# Reading a minibinder interface on methylenetetrahydrofolate reductase

A lysine stands on a helix of the target, its charged tip and greasy stem both within a binder's reach, near the exposed edge of a β-strand. The target is bacterial methylenetetrahydrofolate reductase, and the binder is an 89-residue minibinder. Every structure and outcome here is a model's prediction, plausible but untested by experiment.

Target: MGGVAIPERHIKKGDEHIRLFDKVDKGCSFFISQCVYSVNNTKDFLSDYYYTSIETDRDLVPIIFTLTPCGSLKTLQFMEWLGIDIPKWLNNDLKHSNDILSKSIDLCKNIAIEILDYSVTKNLPIGFNIESVAIRKEEIEASIELLKDIKGLMNR

Starting binder: HLNYTKEMVPELDDNGLLVVTFPIKIAEEDQDNFDEIEELARETLDEALELVEEDLDEDAEIVAIVSFAYWKTPSGSHLLVRVTARPRN

That lysine is target Lys151. The binder's first helix lies against the helix carrying it, while binder strand 3 pairs with target Phe128, Ile130 and Ser132 through backbone hydrogen bonds. Each step makes substitutions in the running best and is compared with it.

## Glu38Asp

What happens if this acid on the binder's helix is shortened?

Prediction: The design ranks better and becomes the running best. Glu38 rests on target Ile144, whereas Asp38 lies against target Lys148 and forms a salt bridge with Lys151. Binder Asp35 loses its bridge to target Lys148, but binder Phe34, Ser67 and Tyr70 gain hydrogen bonds. The shorter acid seems better placed for the lysine.

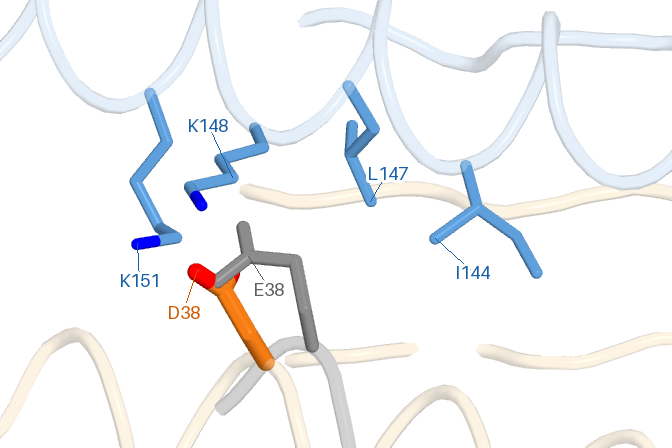
Glu38Asp beside target Ile144, Lys148 and Lys151, with the old side chain gray, the new one orange and target residues blue. Throughout, dashed lines are the polar contacts of just the one model drawn; some don't hold up in repeat predictions, and the text doesn't count them.

## Tyr70Lys

Can a lysine replace this ring on strand 3?

Prediction: It ranks far worse, and the model cannot place the binder reliably. Tyr70 covers target Lys151 and Met154 and hydrogen-bonds to Asn155. Lysine probably loses that broad contact while bringing like charges together.

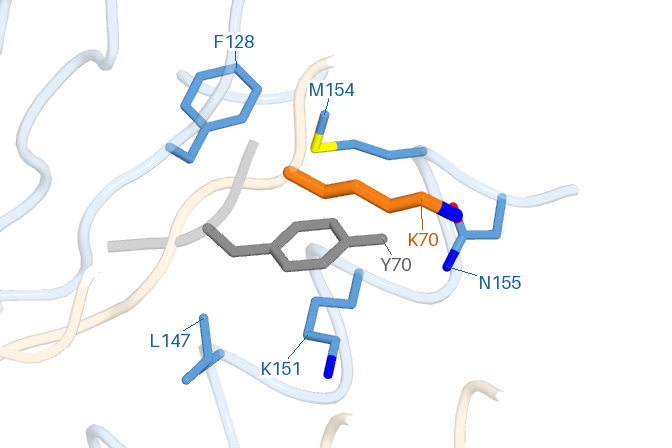
Tyr70Lys with target Phe128, Lys151, Met154 and Asn155.

## Asp38Ala/Ile65Glu/Tyr70Leu/Lys72Val

What if the helix loses its acid while three strand positions change?

Prediction: The variant ranks far worse. Ala38 cannot form the salt bridge, and Glu65 meets target Val133 instead of Leu82 and Glu131. The strand slips by two residues: Leu70 now pairs with target Ile130, and Val72 takes over Phe128. No single substitution can be blamed.

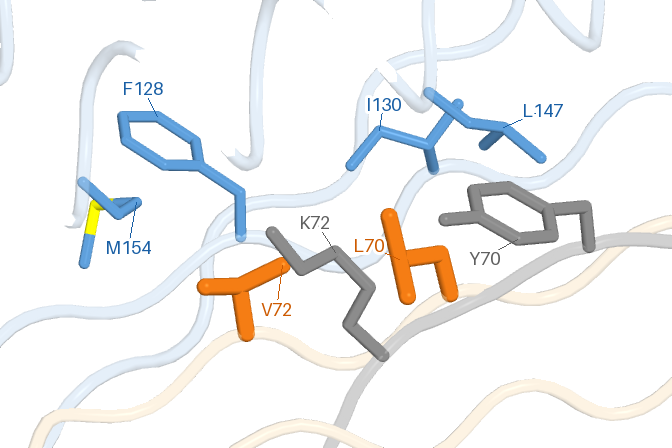
Tyr70Leu and Lys72Val near target Phe128, Ile130, Leu147 and Met154, with the old binder laid onto the new pose.

## Arg42Phe/Glu61Asp/Val66Lys/Tyr70Met

How does the binder take changes to its helix, loop and strand together?

Prediction: It ranks far worse, with no dependable binding arrangement. Phe42 cannot keep arginine's salt bridge to target Glu141, Lys66 puts a charge where the strand pairs with target Ser132, and Met70 gives up the ring. Any could contribute.

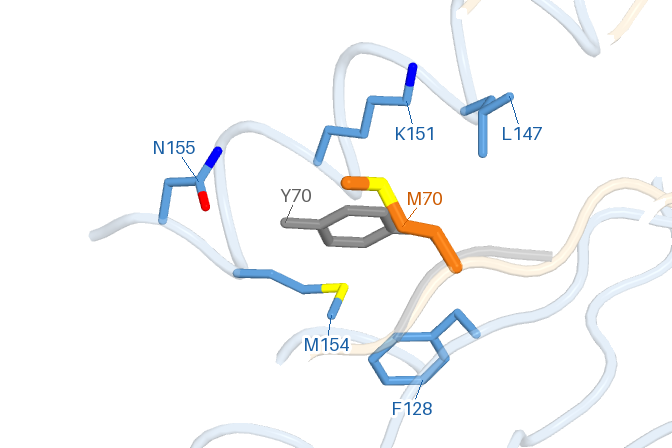
Tyr70Met among target Phe128, Leu147, Lys151 and Met154.

## Glu61Asp

Does the loop substitution matter alone?

Prediction: The ranking is essentially unchanged, and the running best stays. Neither acid keeps in touch with the target, though binder Phe34 loses its backbone hydrogen bond to target Lys151.

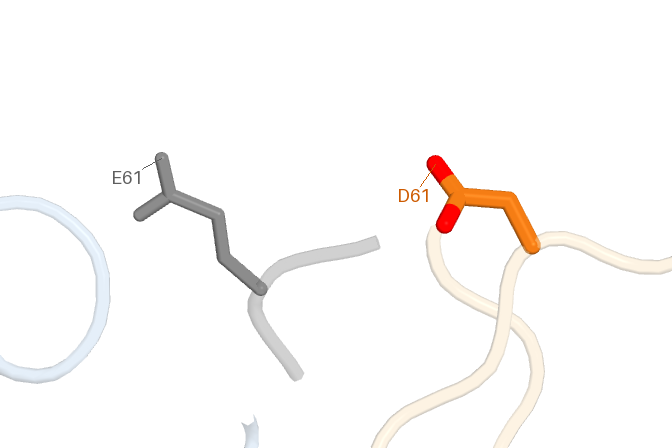
Glu61Asp, with the old binder laid onto the new pose and no target residue near enough to draw.

## Phe34Met/Arg42Lys/Phe68Trp/Leu80Ala

Can related side chains do the same jobs?

Prediction: Together they rank far worse. Lys42 keeps the positive charge but loses the bridge to target Glu141 and sits near target Lys148, where repulsion is likely. Ala80 no longer reaches target Phe30. Met34 still touches target Asn155, and Trp68 still covers Ile144 and Leu147, so the losses at 42 and 80 are plausible suspects.

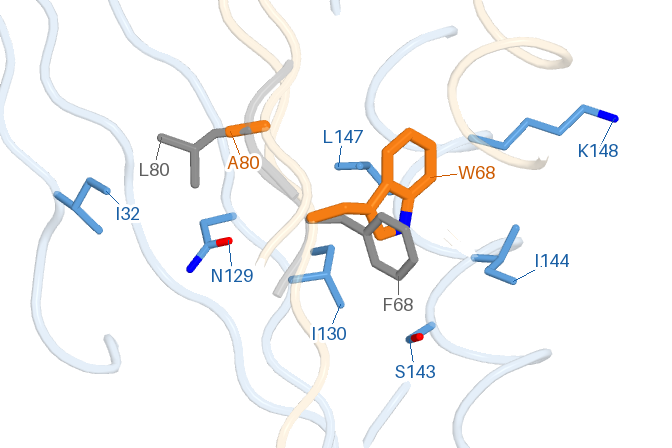
Phe68Trp and Leu80Ala with target Ile32, Ile130, Ile144 and Leu147.

## Leu45Asn/Phe68Ile/Tyr70Phe/Lys72Arg

What follows from reshaping the side chains facing the target helix?

Prediction: This combination ranks worse. Polar Asn45 only grazes target Ile144, and Ile68 loses it. Phe70 keeps the ring contacts but has no hydroxyl and no bond to target Asn155, while Arg72 preserves lysine's bond to that residue. Thinner cover over Ile144 may be the cost.

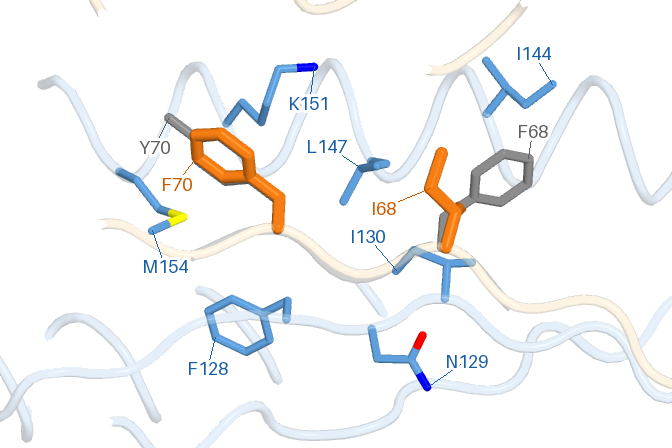
Tyr70Phe and Phe68Ile beside target Ile144, Leu147, Lys151 and Met154.

## Asp38Tyr

Is a ring worth more than a charge on the helix?

Prediction: Tyrosine ranks far worse. It spreads across target Leu147, Lys148 and Lys151 but forfeits the salt bridge, and binder Phe34 and Ile37 lose contacts with Lys151. Extra surface apparently cannot replace a well-placed acid.

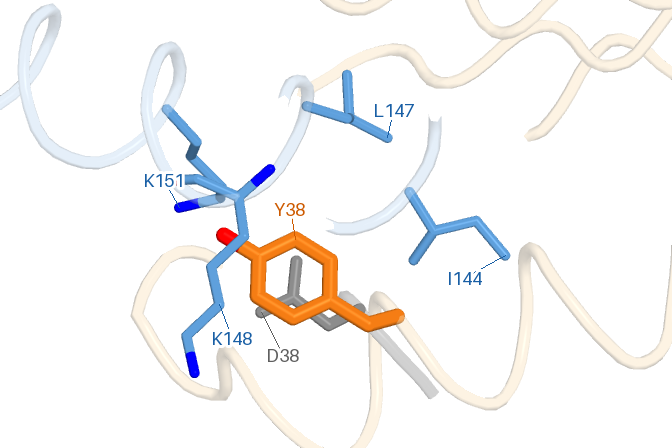
Asp38Tyr against target Ile144, Leu147, Lys148 and Lys151.

## Arg42Asn/Ser67Leu/Ala69Trp/Tyr70Phe

How does a bulkier, greasier strand fare alongside a neutral residue 42?

Prediction: The design ranks far worse, and its placement becomes uncertain. Asn42 cannot form a salt bridge, Leu67 lacks the hydroxyl that bonds to target Glu131, and Phe70 also drops a hydroxyl. Trp69 may crowd target Asn129, where alanine fits. These effects cannot be separated.

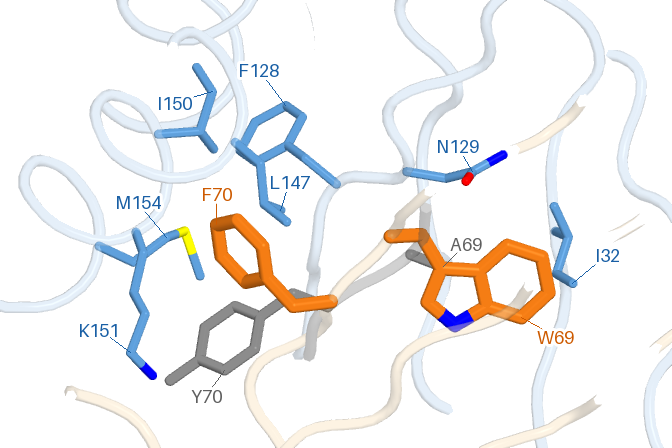
Tyr70Phe and Ala69Trp near target Ile32, Phe128, Asn129 and Lys151.

## Leu17Ser/Pro23Phe/Asp55Glu/Tyr70Trp

What comes of a larger ring at 70, with changes on strand 2 and the helix?

Prediction: This set ranks better, and all four substitutions enter the running best. Trp70 keeps the backbone pairing and the contacts with target Lys151 and Met154, and adds Leu147. Its bond to target Asn155 goes, but binder Asp32 gains one. Phe23 reaches target Phe30, which proline does not, while positions 17 and 55 stay off the interface. The new aromatic contacts probably help, though neither is tested alone.

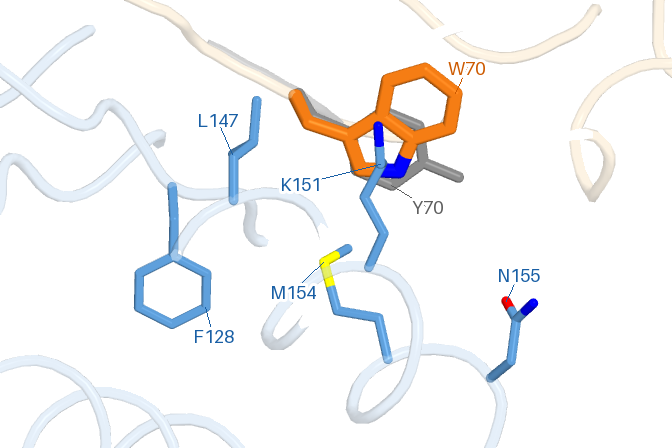
Tyr70Trp with target Phe128, Leu147, Lys151 and Met154.

## Thr73Glu

Does a longer side chain at this end of strand 3 count?

Prediction: It ranks about level and is not kept. Glu73 settles against target Pro62, which threonine only brushes, but proline offers the charge no partner.

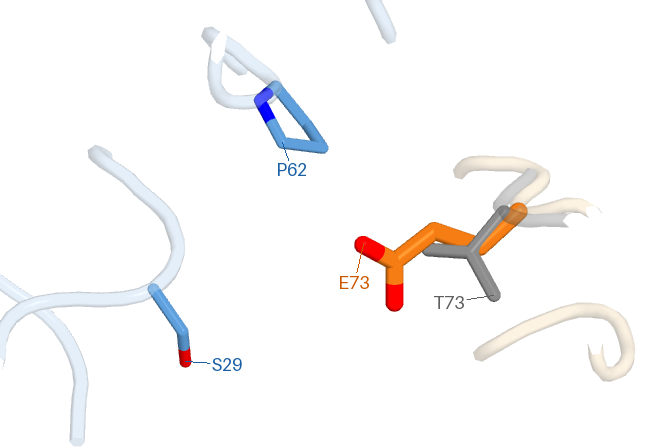
Thr73Glu near target Ser29 and Pro62.

## Glu61Asp

How does the shorter loop acid behave in the present running best?

Prediction: Here it ranks worse. Residue 61 still stays clear of the target. Binder Ile65 loses target Val133, and binder Val66 trades target Ile140 for Ala134, but the contacts do not show why.

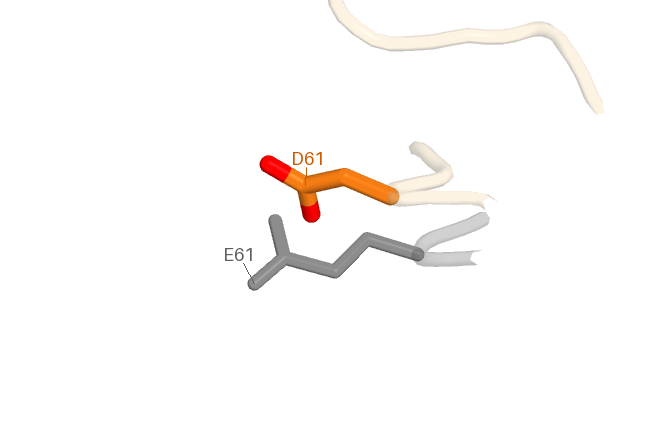
Glu61Asp, with no target residue close enough to appear.

## Val66Ile/Phe68Glu/Ala69Lys/Trp71Phe

Can the middle of the pairing strand carry charges?

Prediction: The variant ranks far worse, and no trustworthy complex emerges. Glu68 replaces a ring that covers target Ile140 and Ile144, a likely penalty. Lys69 also adds bulk by target Asn129, Phe71 shrinks the ring that meets target Phe30, Pro62 and Ile64, and Ile66 adds a carbon, so the cause stays open.

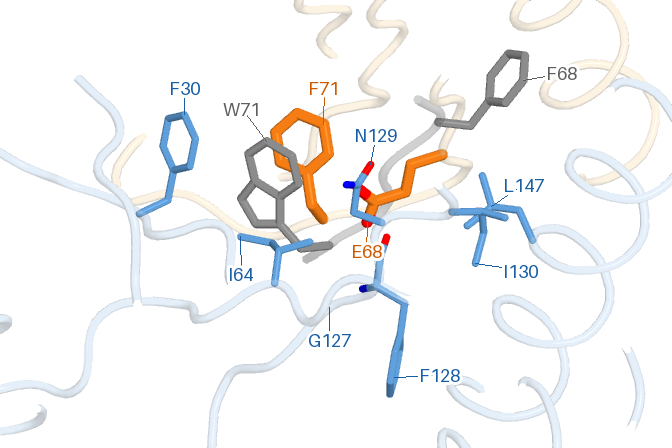
Phe68Glu and Trp71Phe near target Phe30, Ile64, Ile130 and Leu147, with the variant laid onto the earlier design's pose.

## Ile65Ser/Ser67Gly/Trp70Tyr/Lys72Leu

What do three smaller strand residues and a leucine do?

Prediction: They rank worse. Ser65 gains a hydrogen bond to target Glu131, but Tyr70 lets go of target Leu147 and Met154. Leu72 touches Met154 at the price of the bond to target Asn155. Gly67, like serine, makes little contact, and may loosen the strand.

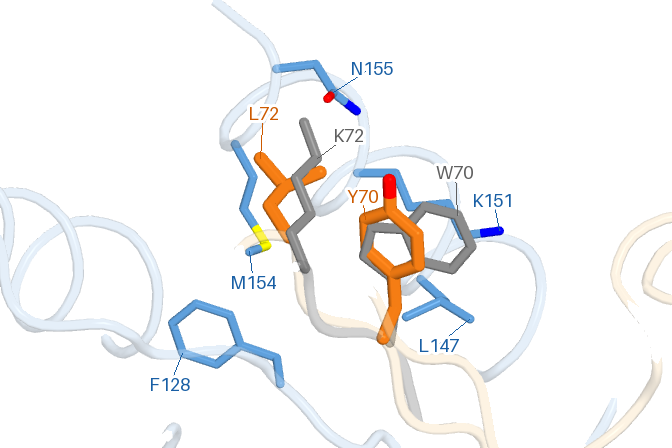
Trp70Tyr and Lys72Leu beside target Leu147, Lys151, Met154 and Asn155.

## Asp38Glu

With tryptophan at 70, does the acid's length still matter?

Prediction: Glutamate ranks worse. Its salt bridge goes to target Lys148 instead of Lys151, and it comes close to target Glu141 and Glu145. The extra carbon seems to carry the charge into less welcoming surroundings, in line with the first step.

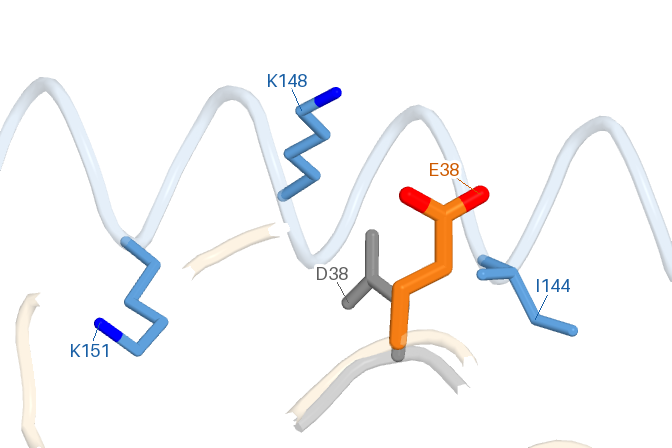
Asp38Glu with target Ile144, Lys148 and Lys151.

## Val66Phe

Is there room for a ring beside target Ile140?

Prediction: The ranking hardly moves, so valine stays. Phe66 keeps the backbone bond to target Ser132 and extends to Ile135 and Ser143. However, binder Phe68 loses target Ile140 and binder Trp70 loses target Leu147, which may cancel the gain.

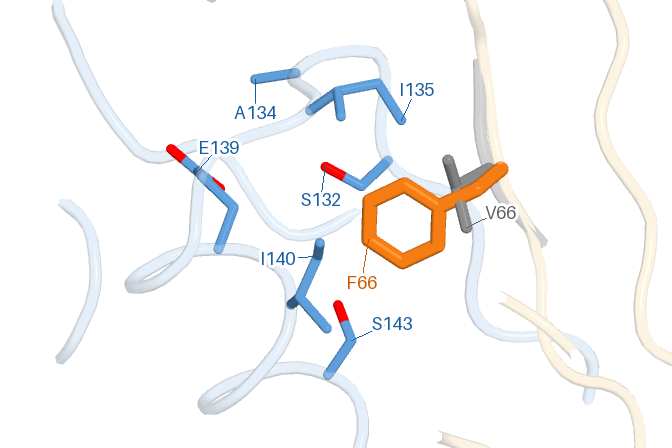
Val66Phe among target Ser132, Ile135, Ile140 and Ser143.

## Leu79Tyr

What does a ring on binder strand 4 add?

Prediction: It ranks much the same and is not carried forward. Tyr79 makes fuller contact with target Leu147 than leucine does, perhaps to little effect because binder Trp70 already covers it.

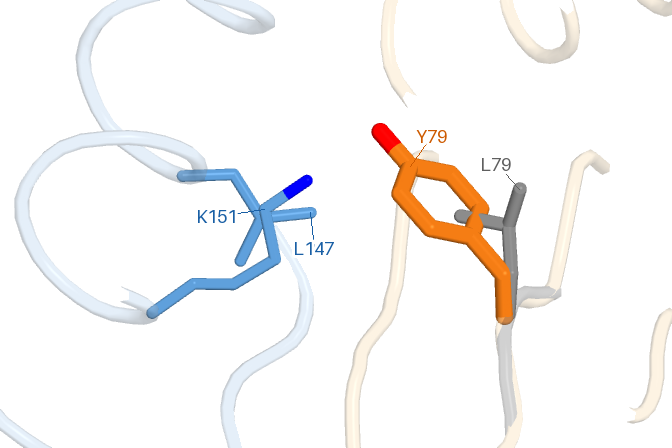
Leu79Tyr near target Leu147 and Lys151.

## What this target wants

The overall best design carries Leu17Ser/Pro23Phe/Glu38Asp/Asp55Glu/Tyr70Trp. It ranks far better than the start, and its interface is modelled with confidence.

Final binder: HLNYTKEMVPELDDNGSLVVTFFIKIAEEDQDNFDEIDELARETLDEALELVEEELDEDAEIVAIVSFAWWKTPSGSHLLVRVTARPRN

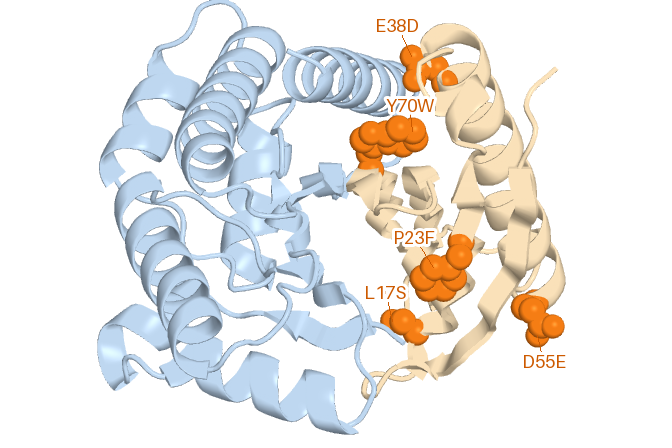
The whole final complex, with the target pale blue, the binder pale orange and side chains that differ from the start as orange spheres.

The predictions favor a strand held in register, with binder residues 66, 68 and 70 paired to target Ser132, Ile130 and Phe128. They favor a large aromatic at 70 over target Leu147, Lys151 and Met154, and hydrophobic side chains at 45, 66 and 68 around target Ile140 and Ile144. Binder Phe23 and Trp71 meet target Phe30, and binder Lys72 bonds to target Asn155.

On the binder's helix, the best-supported preference is a short acid at 38, facing target Lys151. Arginine at 42, opposite target Glu141, and a small residue at 69 also look worth keeping, though both are changed only alongside other positions.

The predictions argue against lysine at 70 and against glutamate or tyrosine at 38, and less directly against charges at 66, 68 and 69. Added bulk at 66, 73 or 79 makes more contact without a better ranking.